# Side-chain replacements in a nanobody against an AsnC/Lrp ligand-binding domain

A single lysine on a strand gives this site its character. It is long, positively charged and within reach of two different loops of the binder, so it can take a salt bridge, a hydrogen bond and packing all at once. It belongs to the ligand-binding domain of a bacterial AsnC/Lrp-type transcription regulator, and the binder is a nanobody.

Target sequence: MVAAYVLIETVPGKNVKNVRGDILRIKGVKSAEYVTGPYDVVARIEAKDMTDITQIVAIKIQSIKGIAKTITLVVLT

Starting nanobody sequence: EVQLVESGGGLVQPGGSLRLSCAASDYTYRFDSMGWYRQAPGKGREFVAAIFNGGYLDYADSVKGRFTISRDNSKNTVYLQMNSLRAEDTAVYYCAAEDAIDIDADYWGQGTQVTVSS

Here is the predicted structure of the unmutated complex.
């Protein structure tokens, strides 16, 4: 079991509908919340190994229209 | 090991209503999502509705306003209330659930037939 938090920045000035919901549809996403500060959404993901974490972030989350940047914070221990 | 069992399908006239139920055999099993897909003869399986973590609800455009999905976590059961049924809603309806841990593990029911015919 591996967990990570993903910090998500949406595209500036673009009307992007339901980024939170699009993230929540992805397998392995446990939560996603709109937040204040330099990022727009924080998601928690859990998976059996780092291969799955990479697939969720690099393929699934980053394929969502309107996402500009992500930073993945892998939970230690 | 866990099984999804659908019920509530049947024959109904256009404009009618049906309520589908899908119960997991093990109340203690955890799913991140539960929902419904459907497949008409000769067509691919299409998404109908699902409930995700945080209570997020998603519906296919073709059913919005007519179908309502709900979930009873204490019974590990998902429901689909189908109102204003149309001939194009005729299909086998499948319950589906996504494993809480293994993202490659999906669970499917055997399907229940819904037929909308005058």
């Amino acid at each position: 079991m591996v967990a990570a938090y993903v910090l998500i920045e949406t595209v500036p000035g673009k009307n992007v509908k339901n980024v939170r919901g699009d993230i929540l549809r992805i397998k392995g996403v446990k939560s996603a919340e709109y937040v204040t500060g330099p990022y727009d959404v924080v998601a928690r993901i859990e998976a059996k190994d780092m291969t799955d974490i990479t697939q969720i972030v690099a393929i699934k989350i980053q394929s969502i229209k309107g996402i500009a940047k992500t930073i993945t914070l892998v939970v230690l221990t | 090991e866990v099984q999804l069992v659908e019920s509530g399908g049947g024959l109904v006239q256009p404009g009618g209503s049906l309520r589908l139920s899908c119960a997991a055999s093990d109340y203690t099993y955890r799913f991140d999502s539960m929902g419904w897909y459907r497949q008409a003869p000769g067509k691919g399986r299409e998404f109908v509705a699902a409930i995700f973590n945080g209570g997020y609800l998603d519906y296919a455009d073709s059913v919005k306003g007519r179908f309502t999905i709900s979930r009873d976590n204490s019974k590990n059961t998902v429901y689909l209330q189908m109102n204003s049924l149309r001939a194009e809603d005729t299909a086998v309806y499948y319950c589906a659930a996504e494993d809480a841990i293994d993202i490659d593990a999906d669970y499917w029911g055997q399907g229940t037939q819904v037929t909308v015919s005058s």

Both chains are numbered sequentially as shown, so the nanobody numbers follow no antibody scheme. Structures and outcomes here are all computed, and no binding has been measured.

The lysine is target Lys30. In the starting model, binder Asp32 (CDR1) forms a salt bridge with it, Asn53 (CDR2) packs against it, and the backbone of Ala100 (CDR3) hydrogen-bonds to it. CDR2 also covers a target helix at Leu24 and Arg25, where binder Asp58 pairs with Arg25. CDR3 lies over target Lys27 and Lys48, with acidic residues facing both. Target Asp52 is the acidic exception nearby. Each design below is compared with the running best, which at first is the starting nanobody.

## 1. Glu98→Leu

The first replacement is in CDR3, where Glu98 packs against target Lys27. Leucine is similar in size but carries no charge.

On the matter of Glu98→Leu, binding is predicted to suffer, and the starting nanobody remains the running best. The model does not settle on a placement for Leu98, so its contacts cannot be read. A likely reason is the loss of a negative charge beside a lysine.

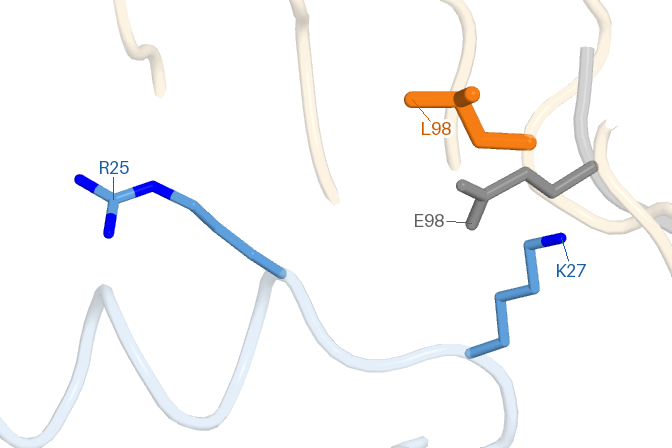
Glu98→Leu laid onto the earlier design's pose, with the old side chain gray, the new one orange and target Arg25 and Lys27 blue. Only one of the repeated predictions is pictured each time, with dashes for its possible hydrogen bonds; the text follows the consensus of the predictions, so the two can differ.

## 2. Phe52→Ile

Phe52, in CDR2, packs on target Leu24 and Arg25. Isoleucine keeps the greasy character but gives up the aromatic ring.

The Phe52→Ile variant is a drop, predicted to bind the target worse, so the running best is unchanged. The modelled position of Ile52 is too uncertain to interpret. Perhaps a flat ring suits the charged, extended Arg25 better than a branched aliphatic chain does.

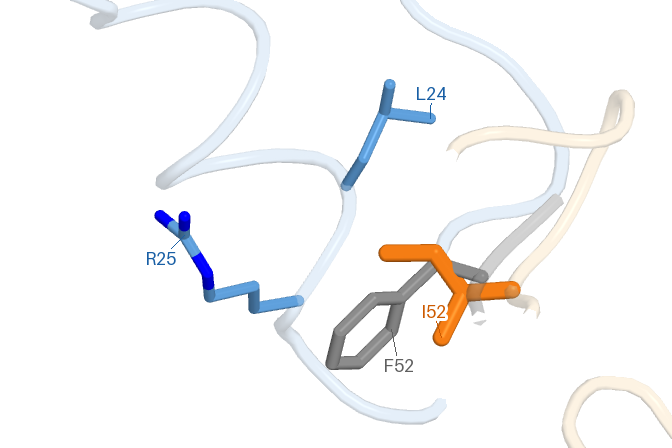
Phe52→Ile beside target Leu24 and Arg25.

## 3. Asn53→Glu

Asn53 also sits in CDR2. Its side chain hydrogen-bonds to the backbone of target Val29, and it packs on Lys30. Glutamate is longer and negatively charged.

Entry for the Asn53→Glu variant: a predicted impaired binder, not carried forward. No reliable contacts emerge for Glu53. Opposite charge near Lys30 might have been expected to help, so the larger side chain may cost more than the charge returns.

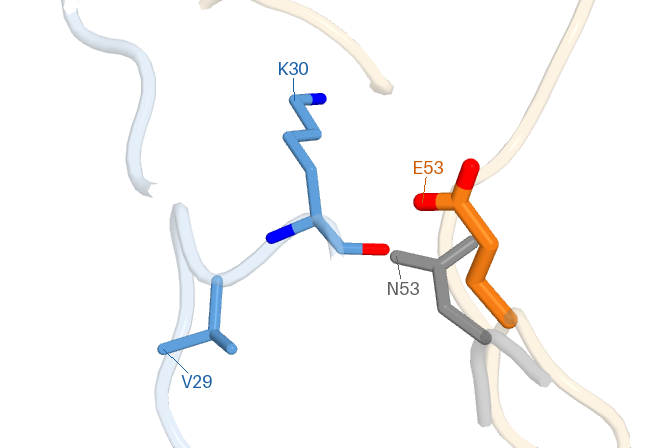
Asn53→Glu laid onto the earlier design's pose, with target Val29 and Lys30.

## 4. Asn53→Lys

The same asparagine, with the same contacts to Val29 and Lys30, is now replaced by lysine, which is long and positively charged.

Flag on Asn53→Lys: a possible affinity loss, by prediction, and the starting nanobody stays in place. The model again gives no dependable placement. Repulsion from target Lys30 is plausible, but glutamate has the opposite charge and also ranks worse, so greater size is the simpler shared explanation.

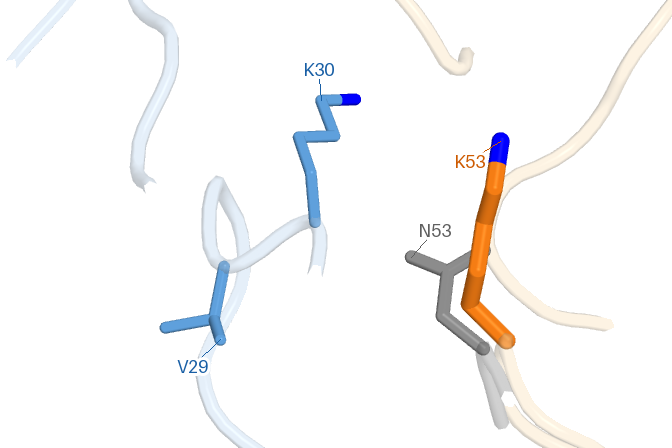
Asn53→Lys beside target Val29 and Lys30.

## 5. Ile101→Ser

Ile101, in CDR3, packs on target Met1. Serine is small and polar.

On the matter of Ile101→Ser, binding is predicted to suffer, and the replacement is set aside. Where Ser101 would rest is unresolved in the model. The probable cause is the loss of hydrophobic bulk that a serine cannot supply.

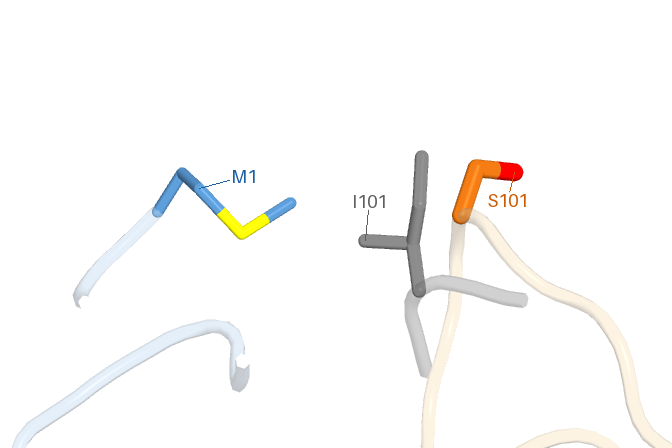
Ile101→Ser laid onto the earlier design's pose, with target Met1.

## 6. Ala100→Tyr

Ala100, next to Ile101 in CDR3, meets target Lys30 only through a backbone hydrogen bond. Tyrosine adds a large aromatic side chain with a hydroxyl group.

The Ala100→Tyr variant is a keeper, predicted to bind the target far better, and it becomes the running best. The backbone hydrogen bond remains, while Tyr100 also packs on Lys30 and hydrogen-bonds to target Glu46. Ile101 now touches Glu46 too. The likely gain is an aromatic surface against the lysine, where alanine offered almost none.

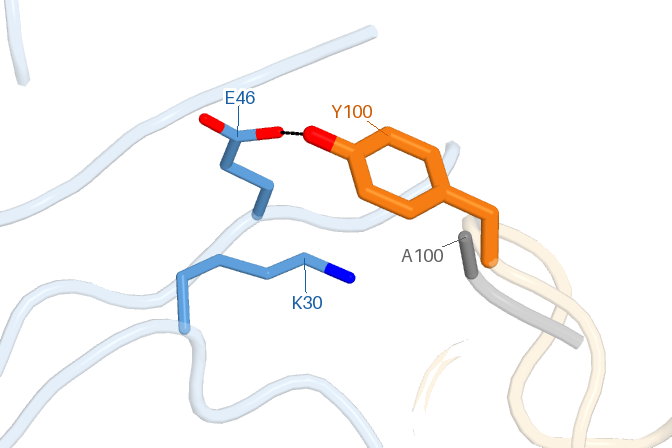
Ala100→Tyr beside target Lys30 and Glu46.

## 7. Ile101→Leu

In the running best, Ile101 packs on target Glu46, Ala47 and Lys48. Leucine has the same size and a differently branched chain.

Entry for the Ile101→Leu variant: a predicted equivalent binder, so the running best, with Tyr100, is kept. Leu101 packs on Met1, Glu46 and Ala47, exchanging Lys48 for Met1. The two side chains are probably close enough in size and greasiness to stand in for each other.

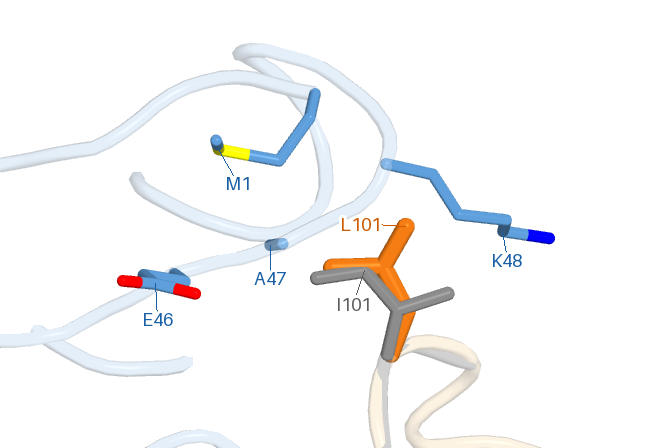
Ile101→Leu beside target Met1, Glu46, Ala47 and Lys48.

## 8. Tyr56→His

Tyr56, in CDR2, hydrogen-bonds to target Asn18 and Arg25 and packs on Gly21, Leu24 and Arg25. Histidine is smaller, more polar and sometimes positively charged.

Flag on Tyr56→His: a possible affinity loss, and a large one as modelled. The replacement is not adopted. His56 still packs on Gly21 and Leu24, but both hydrogen bonds and all contact with Arg25 are gone. Losing Arg25 is the likeliest reason.

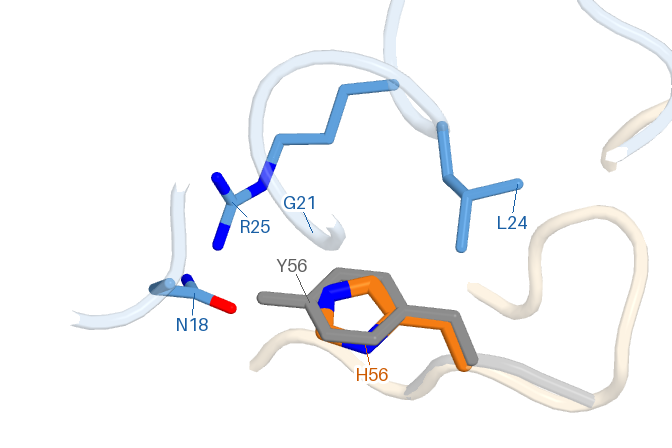
Tyr56→His beside target Asn18, Gly21, Leu24 and Arg25.

## 9. Asp102→Gln

Asp102, in CDR3, forms a salt bridge with target Lys48. Glutamine is polar but neutral.

On the matter of Asp102→Gln, binding is predicted to suffer, and the running best stands. Gln102 keeps no steady contact with the target. Nearby, Ile101 leaves Glu46 and Ile103 leaves Ile56, although binder Asp104 also no longer sits close to the like-charged target Asp52. The lost salt bridge is the most direct explanation.

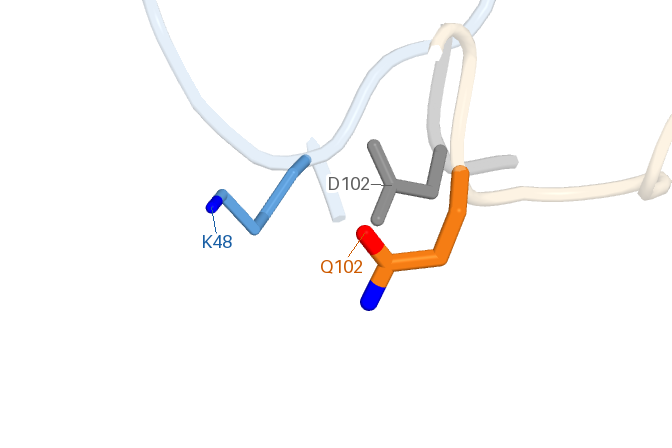
Asp102→Gln beside target Lys48.

## 10. Phe52→Trp

Phe52 still packs on target Leu24 and Arg25. Tryptophan is aromatic as well, but bulkier.

The Phe52→Trp variant is a drop, expected to bind the target worse, and it goes no further. Trp52 holds Arg25 but loses Leu24, and Tyr100 no longer packs on Lys30. The extra bulk may be more than this spot accommodates.

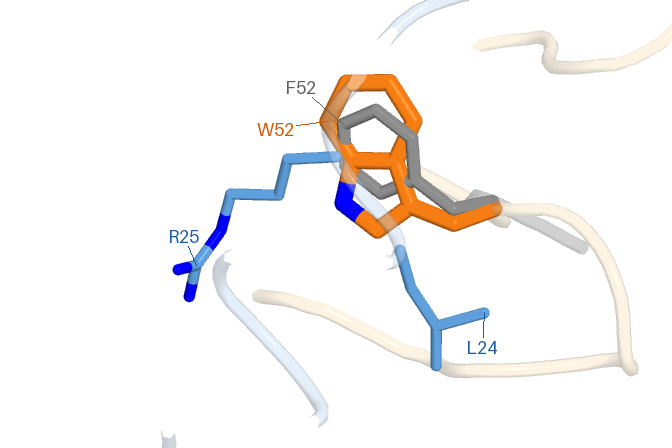
Phe52→Trp beside target Leu24 and Arg25.

## 11. Tyr56→Val

Tyr56 still has its hydrogen bonds to target Asn18 and Arg25 and its packing on Gly21, Leu24 and Arg25. Valine is small, hydrophobic and unable to hydrogen-bond through its side chain.

Entry for the Tyr56→Val variant: a predicted improved binder, which becomes the running best alongside Tyr100. Val56 packs on Leu24 and Arg25. The contacts do not explain the gain: the hydrogen bonds vanish, Phe52 leaves Leu24, Asn53 leaves Lys30, Ile101 leaves Glu46, and Asp102 comes near the like-charged target Asp52. A compact hydrophobic side chain may simply suit this patch.

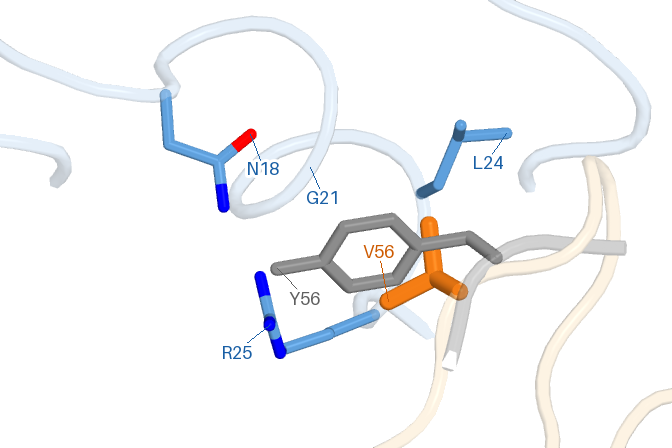
Tyr56→Val beside target Asn18, Gly21, Leu24 and Arg25.

## 12. Phe52→Leu

With Val56 present, Phe52 packs on target Arg25 alone. Leucine is hydrophobic but not aromatic.

Flag on Phe52→Leu: a possible affinity loss, predicted to be large, so Phe52 is retained. Leu52 touches both Leu24 and Arg25, Asn53 returns to Lys30, and Ile101 reaches Met1 and Glu46. Against this, Val56 loses Arg25. The contacts account poorly for so large a drop, though the missing aromatic ring is a reasonable suspect.

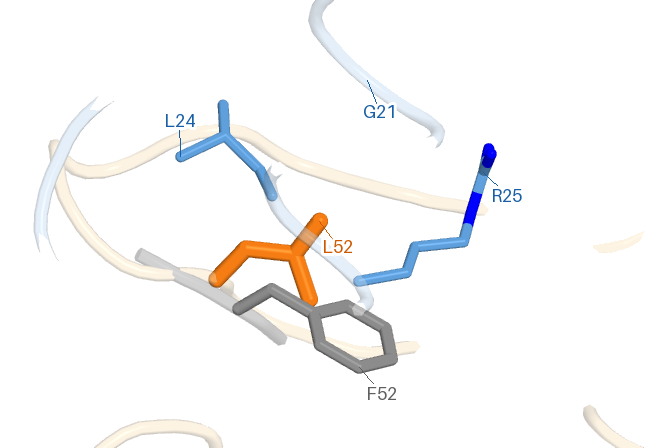
Phe52→Leu beside target Gly21, Leu24 and Arg25.

## 13. Ile101→Pro

Ile101 now packs on target Ala47 and Lys48. Proline is hydrophobic, but its ring restricts the backbone.

On the matter of Ile101→Pro, binding is predicted to suffer badly, and the running best is unchanged. The model leaves the replacement without a trustworthy position. Proline's rigidity may disturb the loop that carries its neighbors.

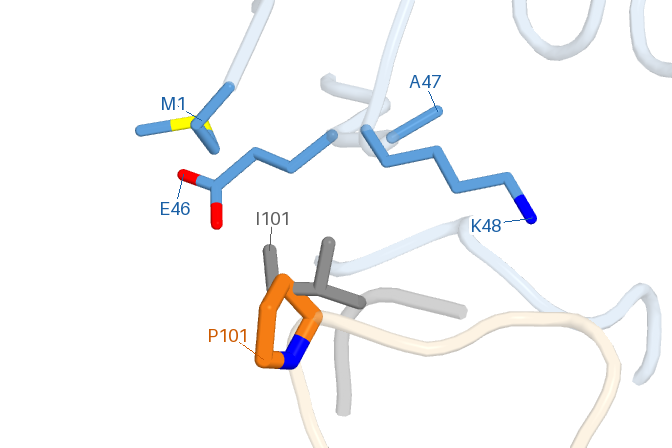
Ile101→Pro beside target Met1, Glu46, Ala47 and Lys48.

## 14. Glu98→Trp

Glu98 still packs on target Lys27. Tryptophan replaces its charge with a large aromatic surface.

The Glu98→Trp variant is a drop, predicted to bind the target far worse, and is discarded. No contacts can be assigned to Trp98 with confidence. Loss of the negative charge is again a fitting reason, and the added bulk may compound it.

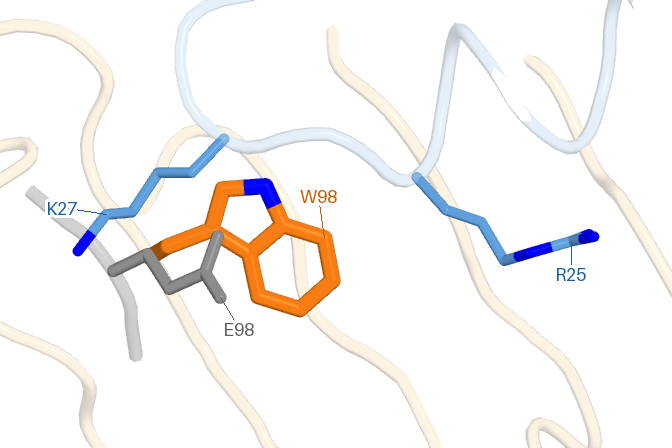
Glu98→Trp beside target Arg25 and Lys27.

## 15. Glu98→Tyr

The same glutamate, packed on target Lys27, gives way to tyrosine, which is aromatic and carries a hydroxyl but is normally neutral.

Entry for the Glu98→Tyr variant: a severely impaired binder, by prediction, and not kept. Tyr98 has no well-defined place in the model. A polar hydroxyl apparently does not make up for a full negative charge near Lys27.

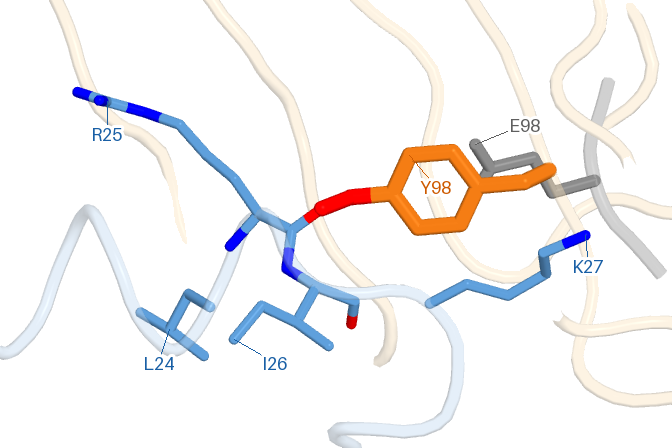
Glu98→Tyr beside target Leu24, Arg25, Ile26 and Lys27.

## 16. Phe52→Tyr

Phe52 packs on target Arg25. Tyrosine keeps the ring and adds a hydroxyl.

Flag on Phe52→Tyr: a possible affinity gain, as modelled, and the design becomes the running best, now with Tyr52, Val56 and Tyr100. Tyr52 packs on Arg25 just as Phe52 did, so the contacts do not reveal the source of the gain. The added polarity may be welcome beside a charged residue.

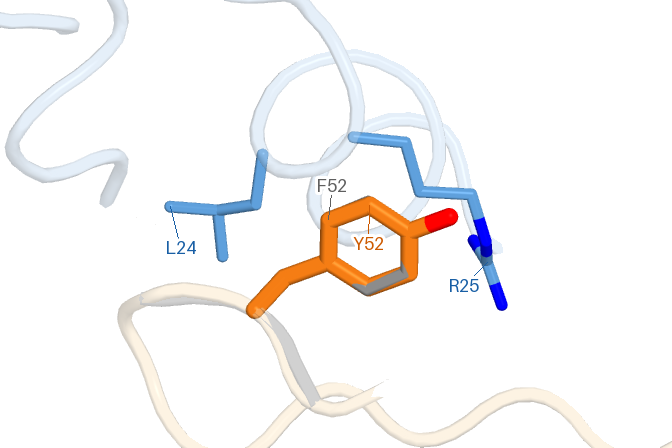
Phe52→Tyr beside target Leu24 and Arg25.

## 17. Tyr100→Gln

Tyr100 hydrogen-bonds to target Lys30 through its backbone and packs on it with its side chain. Glutamine is polar, flexible and not aromatic.

On the matter of Tyr100→Gln, binding is predicted to suffer greatly, and Tyr100 stays. Gln100 keeps the backbone hydrogen bond but loses the packing. That points to the aromatic side chain as the probable contributor.

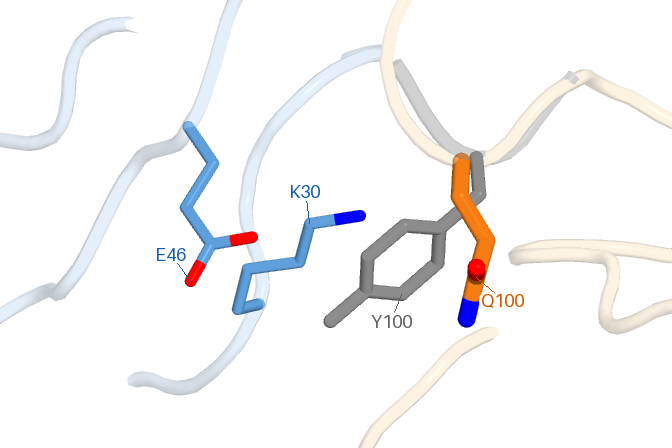
Tyr100→Gln beside target Lys30 and Glu46.

## 18. Val56→Leu

Val56 packs on target Leu24 and Arg25. Leucine is slightly larger and equally hydrophobic.

The Val56→Leu variant brings no predicted gain and no loss, so Val56 is kept. Leu56 holds both contacts and adds Gly21. The extra reach seems to bring no net benefit.

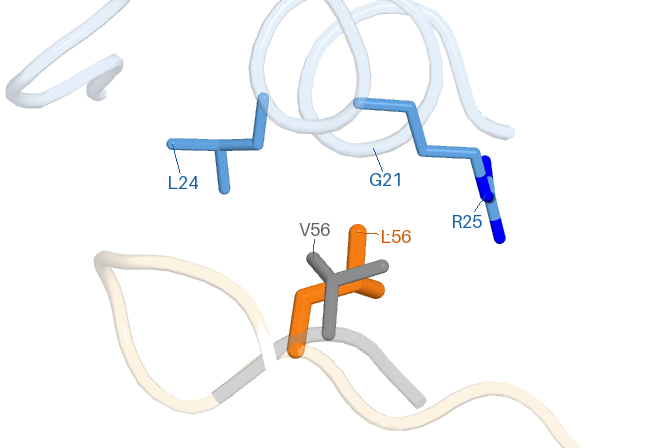
Val56→Leu beside target Gly21, Leu24 and Arg25.

## The final design

The overall best carries Phe52→Tyr/Tyr56→Val/Ala100→Tyr and is predicted to bind far better than the starting nanobody.

Final nanobody sequence: EVQLVESGGGLVQPGGSLRLSCAASDYTYRFDSMGWYRQAPGKGREFVAAIYNGGVLDYADSVKGRFTISRDNSKNTVYLQMNSLRAEDTAVYYCAAEDYIDIDADYWGQGTQVTVSS

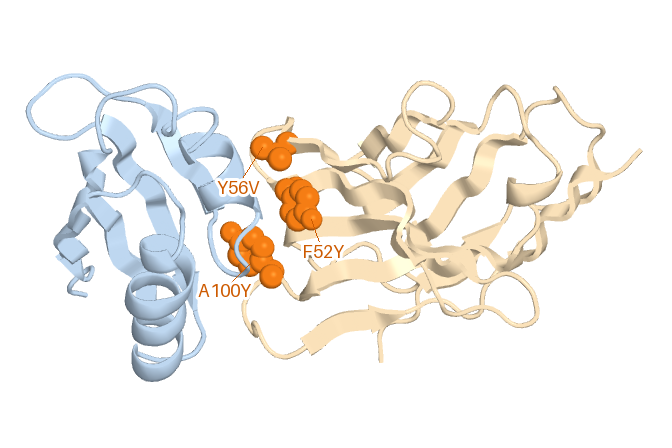
The whole final complex, with the target pale blue, the binder pale orange and the side chains that differ from the start shown as orange spheres.

## What this target wants from a binder

The predictions favor an aromatic side chain at binder position 100, lying against target Lys30. Tyrosine ranks far above both alanine and glutamine, although all three keep the backbone hydrogen bond.

Position 52, over Arg25, favors a ring of moderate size. Tyrosine ranks above phenylalanine, while tryptophan, isoleucine and leucine all fall below it. Position 56, beside Leu24 and Arg25, favors a compact hydrophobic residue: valine and leucine rank alike, valine surpasses tyrosine, and histidine does poorly.

Acidic residues suit the lysines. Glu98 near Lys27 outranks every neutral replacement tried, and Asp102 opposite Lys48 outranks glutamine. Asp32, Asp58 and Asp106 pair with Lys30, Arg25 and Lys27 in the final model, but they were never varied, so their value is inferred from contacts alone. More acid is not automatically better, since Asp102 and Asp104 already lie close to target Asp52.

Position 101 favors isoleucine or leucine over serine or proline. Position 53 favors asparagine, which reaches the backbone of Val29, over a longer charged side chain of either sign.

The things to avoid, then, are neutralizing the acids that face lysines, losing the ring at 52 or 100, and crowding position 53.